Biochemist: How does a binder grip a surface crowded with carboxylates, which are costly to strip of water, and interspersed with aliphatic and aromatic side chains? That is the problem at this site on a DUF6891 domain-containing protein from Leucobacter.

The target sequence is MTEQAAAPVSTLAPAFAALGEIGVLAREAFPCCGSCGDAEIGAARDDSRVWRGYLFFDTQDAGNIAWDGDTHVSYGAFLDAYVTGDEWESLPEAAQESRYAEIVTALLLDEVFPVLERHGVTVTWNRDLATRVLLSGVALLEP

The starting nanobody is DVQLVESGGGLVQPGGSLRLSCAASESILGILFLAWYRQGPGEQRELVAVINDYRIKEYADSVKGRFTISRDNAKNMVYLLMSNLRPEDTAVYYCNRSENAPWGQGTQVTVSS

The two are predicted to dock like this:
Amino acid sequence: MTEQAAAPVSTLAPAFAALGEIGVLAREAFPCCGSCGDAEIGAARDDSRVWRGYLFFDTQDAGNIAWDGDTHVSYGAFLDAYVTGDEWESLPEAAQESRYAEIVTALLLDEVFPVLERHGVTVTWNRDLATRVLLSGVALLEP
Amino acid sequence: DVQLVESGGGLVQPGGSLRLSCAASESILGILFLAWYRQGPGEQRELVAVINDYRIKEYADSVKGRFTISRDNAKNMVYLLMSNLRPEDTAVYYCNRSENAPWGQGTQVTVSS
Repeated sequence: MTEQAAAPVSTLAPAFAALGEIGVLAREAFPCCGSCGDAEIGAARDDSRVWRGYLFFDTQDAGNIAWDGDTHVSYGAFLDAYVTGDEWESLPEAAQESRYAEIVTALLLDEVFPVLERHGVTVTWNRDLATRVLLSGVALLEP
Repeated sequence: DVQLVESGGGLVQPGGSLRLSCAASESILGILFLAWYRQGPGEQRELVAVINDYRIKEYADSVKGRFTISRDNAKNMVYLLMSNLRPEDTAVYYCNRSENAPWGQGTQVTVSS
């Protein structure tokens, strides 16, 4: 059913599992670079539920946890959970950008961040989709 | 799963234009990454252009400024508009969602006088 999760990397693992329960596909130390990560995270979703969004940090970001106790996460939304192809294509390009920003911002602020914060994670984000979200208060798990 | 079928290839003179099409068997909305690749004779397959689900586009340096990728999420189509074609653009062109997904038959583009 669900793909077997990789071994936990950090103290974010319980929060990431909780995100999965609300339809946010979350992965630790996801091995690809930033541009490859978006393609790979989309390919990792399965049919176990309606996935609404995603969140991940790569292996370089995992290294920052060891040094600084923080990491930056990439994120986004799976549009097919929110709109139809006809609805999407009816929008001018600028409206597509703002609609996507509305969807992602609402998902993060109203659902993702509260889950992270309930698990003791400090979240910092400037509400700009061009920047990643900083998660603080994180530690690597023992090898 | 999602099948992607390429078409629109052909023989064209240098400097010419051609539009490739990629038809999906299912909805492409929610597929985060769709791309065109090409494989020239005796060469490895290489990424040509990529488009994400809400419109960010990236291109290989060799085609930047000449090729335009687009997607139509209502018609479940991906396109590659090729302009100012050169002999080195001769290749079989493939549409795919990742390098690890099954490949289609591709569509042959031949640029020669």

Structural biologist: The structures and binding effects we discuss all come from computation, not measurement. Numbering runs sequentially along each chain, with no antibody scheme. Initially, the nanobody's CDR1 and CDR2 lie against nonpolar groups on the target, while framework N73 hydrogen-bonds to target E89.

Biochemist: Briefly, what do L29F in CDR1 and R55G in CDR2 do to binding?

Structural biologist: They are predicted to impair it. Binder L29 normally nestles among target L79, D80, V83, T84 and W88, while R55 only grazes target E93. This candidate has no reliable placement, so contacts cannot explain the decline.

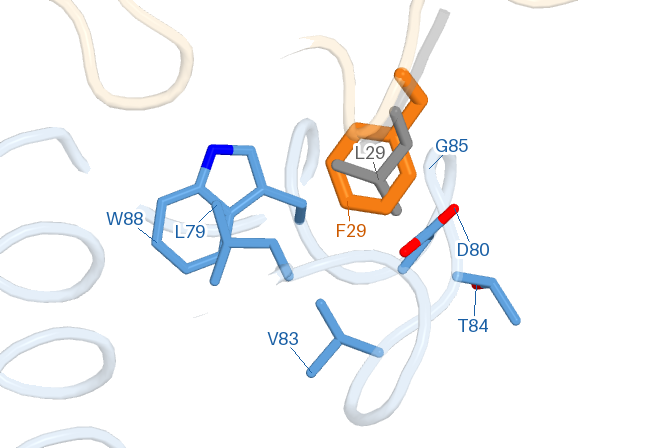
L29F beside target L79, V83 and W88, with the old side chain gray, the new one orange and target residues blue. Only one of the repeated predictions is pictured each time, with dashes for its possible hydrogen bonds; the text counts only contacts that most of the models share.

Biochemist: Assess whether G30H, in CDR1, damages binding.

Structural biologist: It does; predicted binding suffers. Binder G30 sits at the fringe of target R45, F78 and D80. The histidine candidate's placement is uncertain, so I can only suggest that the loop needs glycine's small size or backbone freedom.

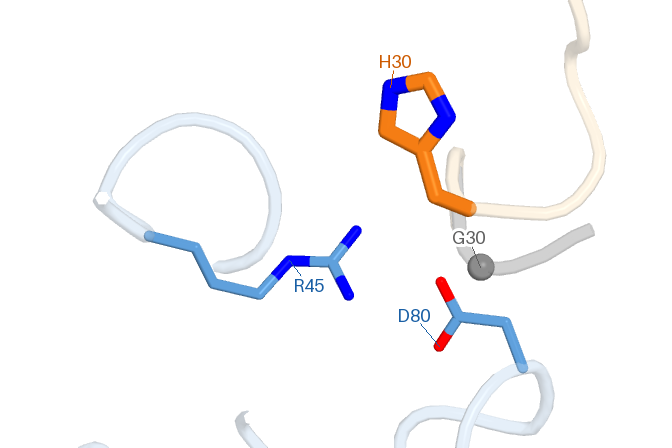
G30H with target R45 and D80.

Biochemist: What is the expected outcome of N52R with Y54F, both in CDR2?

Structural biologist: Likely much improved, and this becomes the current lead. Binder N52 has no lasting contact, whereas arginine reaches target D38 for a salt bridge and hydrogen-bonds to the S35 backbone. Binder F54 keeps the tyrosine's contacts with target W88 and Y100 and adds L79, Q96 and E97. A long cation suits this acidic patch, but the replacements arrive together, so neither earns sole credit.

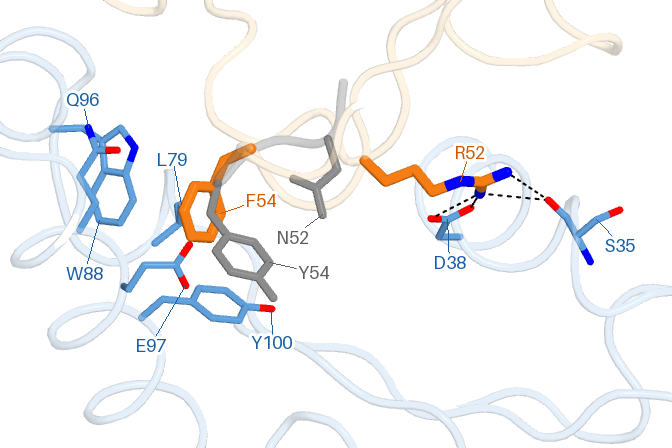
N52R and Y54F with target S35, D38, L79, W88 and Y100.

Biochemist: On that background, does L29F with R55G give a stronger binder than the current lead?

Structural biologist: No, it is predicted to be weaker. Binder R55 now forms a salt bridge with target E97, which glycine cannot supply. F29 keeps leucine's neighbors and adds target G85, but binder F54 loses target L79 and W88. Either replacement could be responsible.

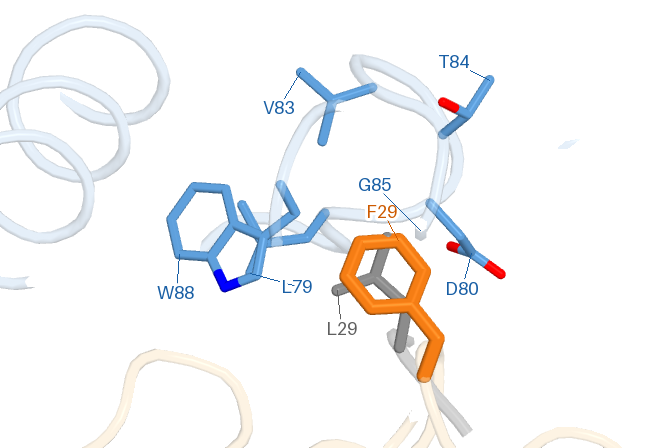
L29F amid target L79, D80, V83, T84, G85 and W88.

Biochemist: Tell me what L32F in CDR1, together with R55K, does to affinity.

Structural biologist: It lowers predicted affinity sharply. In the current lead, binder L32 rests against target Y54 and F78, and R55 pairs with target E97. Lysine keeps the charge and phenylalanine adds bulk, but without a dependable model of the complex I cannot say what goes amiss.

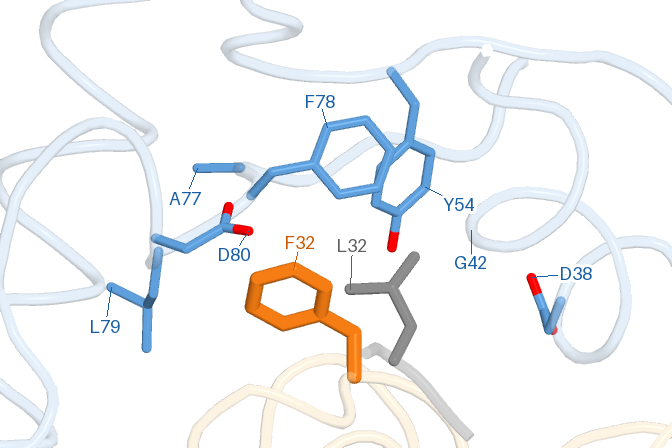
L32F near target G42, Y54 and F78.

Biochemist: With L32P and F33Y in CDR1, does the nanobody bind more tightly than the current lead?

Structural biologist: Yes, in the prediction it does, and both replacements carry forward. Binder P32 keeps target F78 but gives up target Y54, and Y33 adds target D38 to the A39 contact. Binder L29 gains a backbone hydrogen bond with target D80, and binder D53 bonds to target Y54, although R52's salt bridge drops out of this model. Proline may stiffen the loop while tyrosine suits a polar edge, but their contributions are not separated.

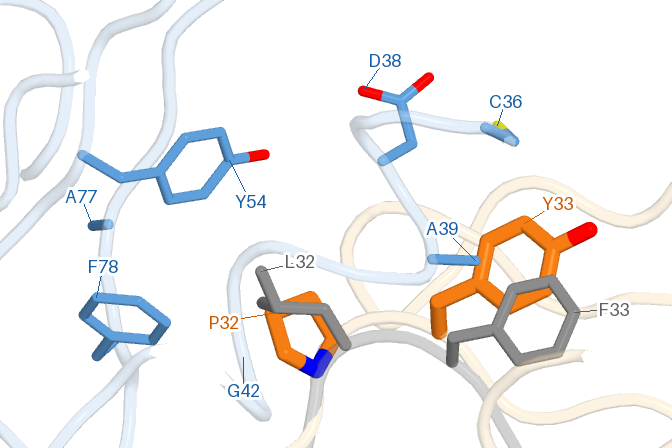
L32P and F33Y with target D38, A39, Y54 and F78.

Biochemist: Briefly, R55N and binding?

Structural biologist: It impairs modelled binding. Arginine lies along target E97 and Y100 and makes the E97 salt bridge, while asparagine offers a hydrogen bond to target E93 instead. With only this position changed, the inference is that a short, neutral amide cannot match arginine's combination of reach and charge.

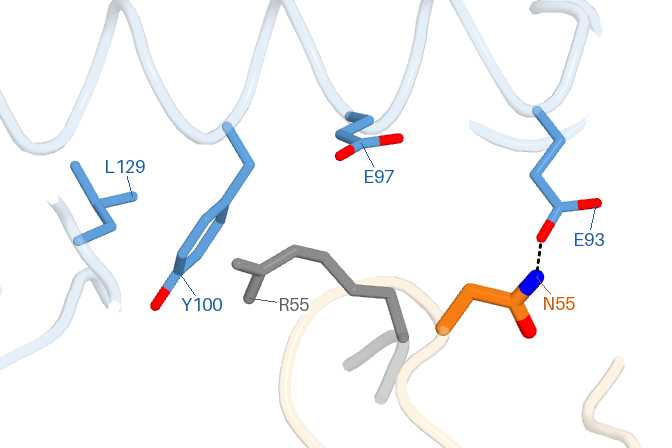
R55N with target E93, E97 and Y100.

Biochemist: Does F54Y, restoring the binder's original tyrosine, damage binding?

Structural biologist: It doesn't; predicted binding improves, and this is now the current lead. The ring stays against target L79 and Y100, giving up F78, and its hydroxyl can now hydrogen-bond to the L79 backbone. That plausibly explains the gain, even though binder L29 loses its backbone bond. It also hints that N52R drove the earlier improvement, though the background has changed.

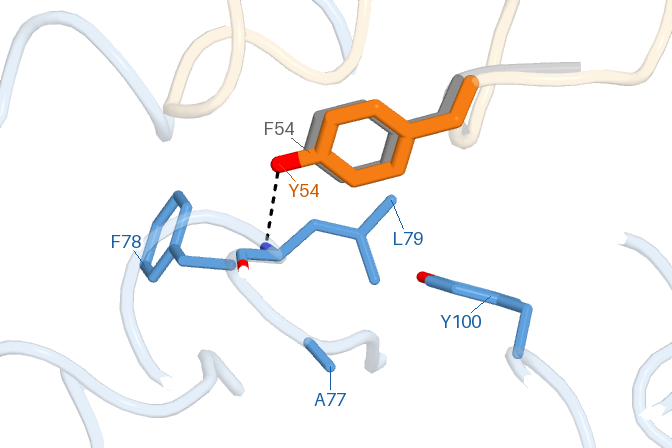
F54Y with target A77, F78, L79 and Y100.

Biochemist: What should we expect from Y54R with N100F, the latter in CDR3?

Structural biologist: Binding is likely much impaired relative to the current lead. Binder R54 finds no stable partner, forfeiting the tyrosine's ring contacts and backbone bond. Binder F100 still touches target E40 but cannot make asparagine's hydrogen bonds to S35 and E40. Both losses may matter, and adding positive charge is evidently not enough on this acidic target.

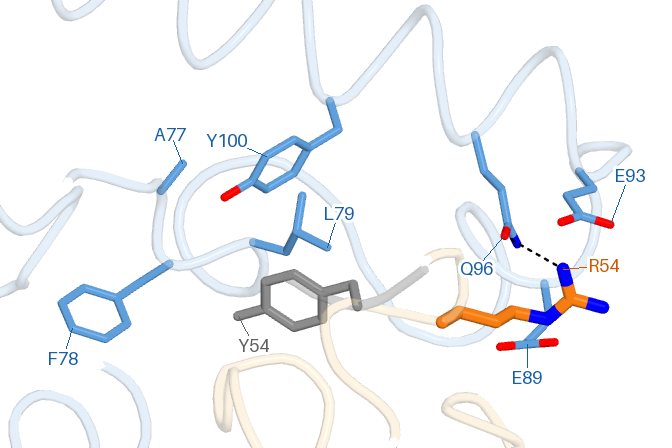
Y54R with target L79, E89, E93 and Y100.

Biochemist: Is the candidate with G30I and D53E a stronger binder?

Structural biologist: No, far weaker by prediction. In the current lead, the binder's G30 backbone bonds to target R45, while D53 in CDR2 bonds to target Y54 and touches Y100. Branching at one position or extra length at the other might upset those bonds, but the candidate's placement is too uncertain to tell.

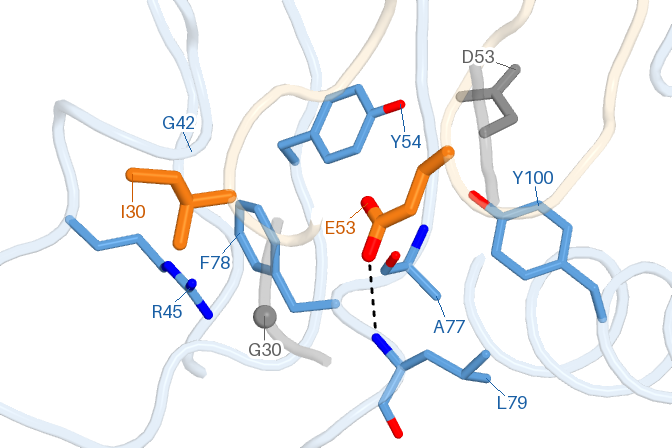
G30I and D53E with target R45, Y54 and Y100.

Biochemist: Tell me what G30H with Y54S does to affinity.

Structural biologist: It lowers computed affinity considerably. Binder H30 leans on target R45 and D80, but the backbone bond to R45 is gone. Binder S54 retains only target Y100, so it has a hydroxyl but apparently lacks the reach to use it at L79. Binder R55 also loses its salt bridge, and the blame cannot be divided.

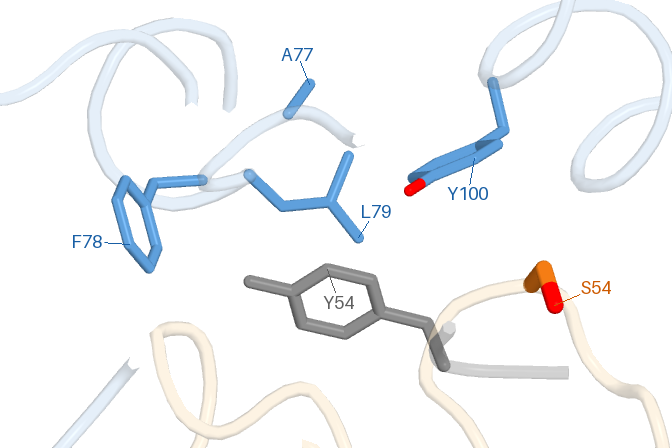
Y54S with target A77, F78, L79 and Y100.

Biochemist: Does the candidate carrying G30F and R55G bind more tightly?

Structural biologist: No; predicted binding is much weaker, and the nanobody shifts on the target. Binder F30 loses the R45 bond and meets target L79, D80 and G85, while binder L29 moves toward G85, W88 and E89. G55 merely brushes target E97. The new ring may displace its neighbor just as the salt bridge is removed.

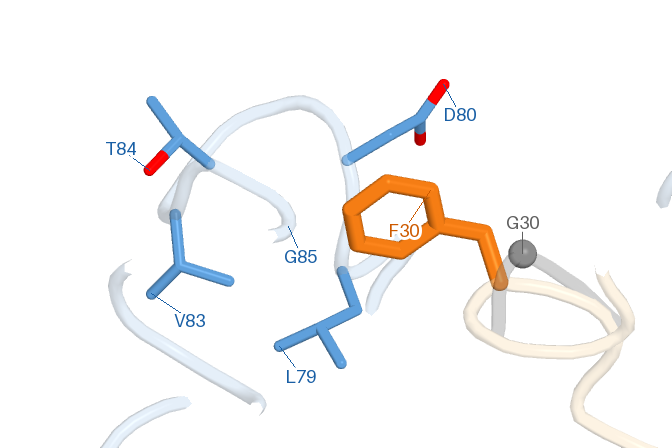
G30F with target L79, D80 and G85, the old binder laid onto the new pose.

Biochemist: Briefly, Y54N alone?

Structural biologist: It strongly impairs predicted binding. Binder N54 still touches target Y100 but loses both the contact with L79 and the bond to its backbone. Neighboring binder D53 also loses its bond to target Y54. This isolates the position and suggests that polarity cannot substitute for an aromatic ring.

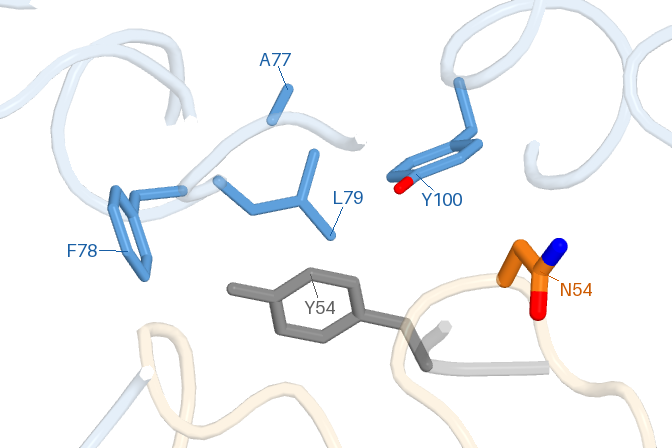
Y54N with target A77, F78, L79 and Y100.

Biochemist: Assess whether L29F by itself damages binding.

Structural biologist: It does; modelled binding suffers greatly. Binder F29 keeps target L79, D80, V83 and T84 and adds G85 and W88, yet framework A74 loses target D86 and E89. Perhaps the larger ring levers the framework away. Touching more of the target need not mean fitting it better.

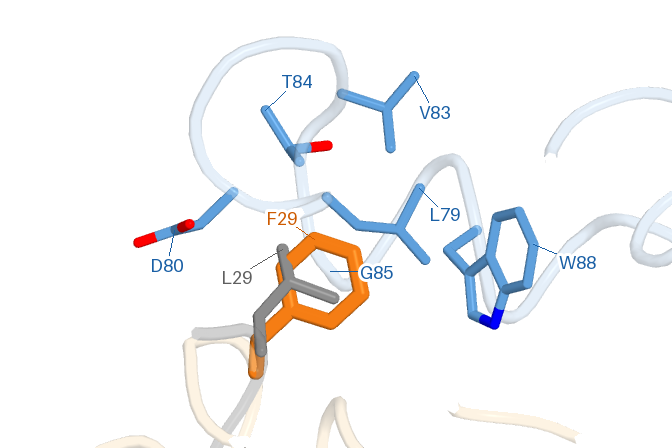
L29F with target L79, V83, T84, G85 and W88.

Biochemist: What is the outlook for L29F combined with R97Y in CDR3?

Structural biologist: Likely far worse than the current lead. Binder F29 again spreads to target G85 and W88, and this time framework N73 loses its backbone bond to target E89. Binder R97 rests on target A43, whereas tyrosine only skims A39 and A43. Since L29F is already costly alone, the effect of R97Y remains unclear.

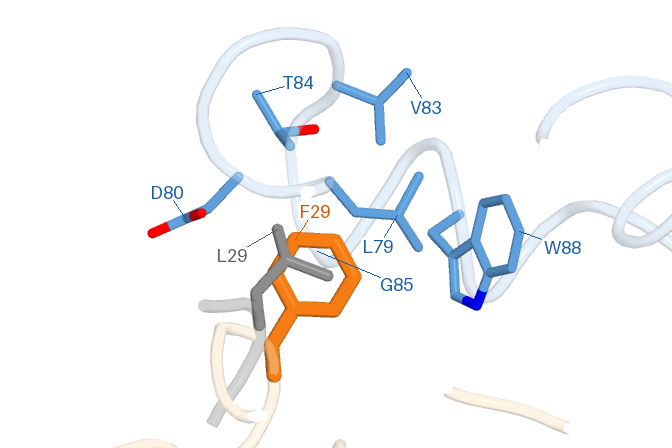
L29F surrounded by target L79, D80, V83, G85 and W88.

Biochemist: Does Y54E, with S98E in CDR3, make a stronger binder?

Structural biologist: No, the prediction is much weaker. The replacements remove binder Y54, with its hold on target L79 and Y100, and binder S98, which touches target A39 and hydrogen-bonds to E40. Repulsion between carboxylates is plausible, but no trustworthy arrangement emerges to support it.

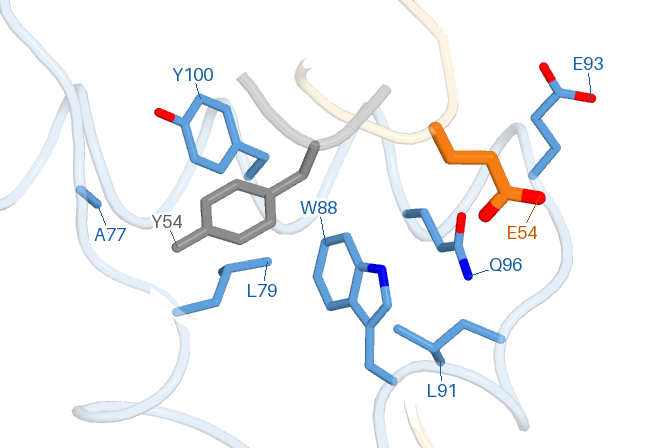
Y54E near target L79, E93 and Y100, the variant laid onto the earlier design's pose.

Biochemist: Tell me what L29K with Y33F does to affinity.

Structural biologist: It lowers expected affinity steeply. Lysine would bring a charge to binder L29's seat by target L79 and V83, while phenylalanine removes binder Y33's hydroxyl near target D38 and A39. The model cannot settle on a placement, so either explanation is conjecture.

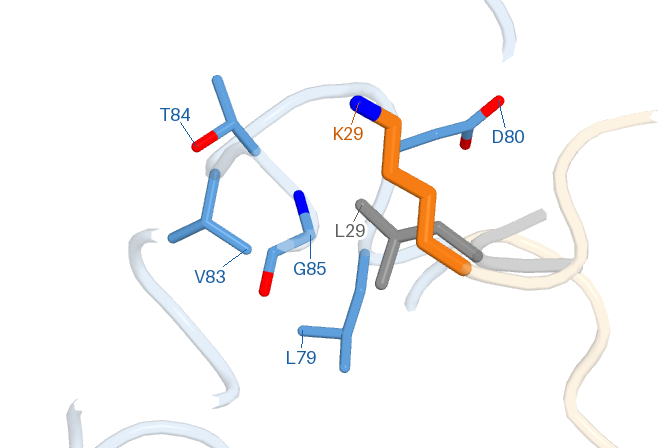
L29K near target L79, D80 and V83, the variant laid onto the earlier design's pose.

Biochemist: With D53W, does the nanobody bind more tightly?

Structural biologist: No; computed binding is far weaker. Binder W53 spreads across target A77, F78, L79 and Y100 but loses aspartate's hydrogen bond to target Y54. The binder's own Y54 loses its bond to the L79 backbone, and P32 leaves target F78. The indole seems to gain surface at its neighbors' expense.

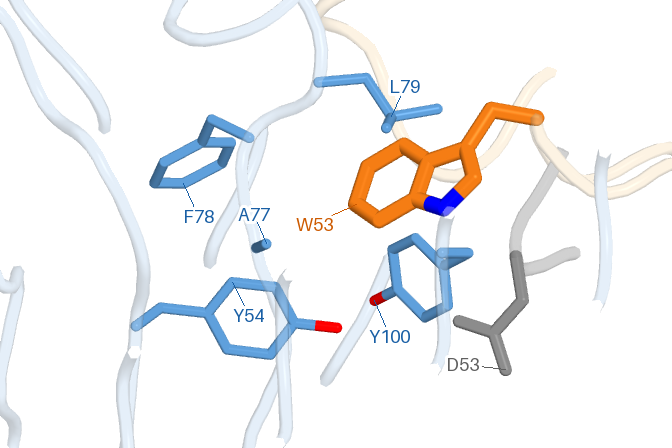
D53W with target Y54, A77, F78, L79 and Y100, the old binder laid onto the new pose.

Biochemist: Which design comes out best overall?

Structural biologist: The one carrying L32P, F33Y and N52R, with the original Y54 restored. It is predicted to bind far better than the start, and its interface is confidently modelled, including the R52 salt bridge to target D38 that comes and goes between models.

Its sequence is DVQLVESGGGLVQPGGSLRLSCAASESILGIPYLAWYRQGPGEQRELVAVIRDYRIKEYADSVKGRFTISRDNAKNMVYLLMSNLRPEDTAVYYCNRSENAPWGQGTQVTVSS

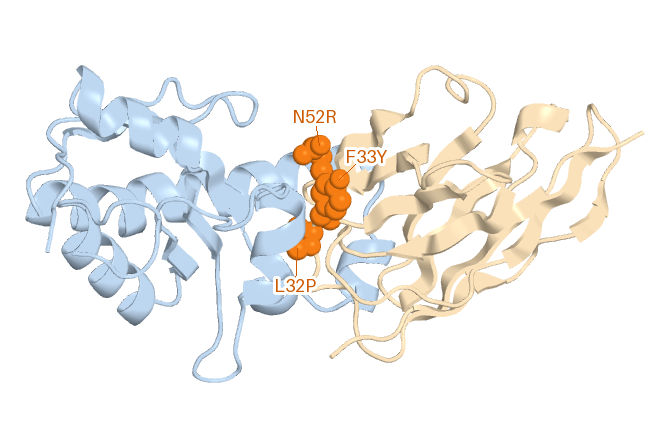
The final complex, with the target pale blue, the binder pale orange and side chains that differ from the start as orange spheres.

Biochemist: So what does this target want from a binder?

Structural biologist: The predictions favor arginines at binder positions 52 and 55, reaching target D38 and E97. Between them, they favor aspartate at 53, bonding to target Y54, and tyrosine at 54, joining ring contacts with a bond to the target's L79 backbone. In CDR1, they favor leucine at 29 against target L79 and V83, glycine at 30 by R45, and P32 with Y33 as a pair. Binder S98 and N100 hydrogen-bond to target E40, and N73 to E89, though none is changed alone.

They disfavor extra bulk at binder positions 29, 30 and 53, nonaromatic residues at 54, and short, neutral ones at 55. Charge appears to help where it reaches a specific partner, and a larger side chain is a poor trade when it costs its neighbors their contacts.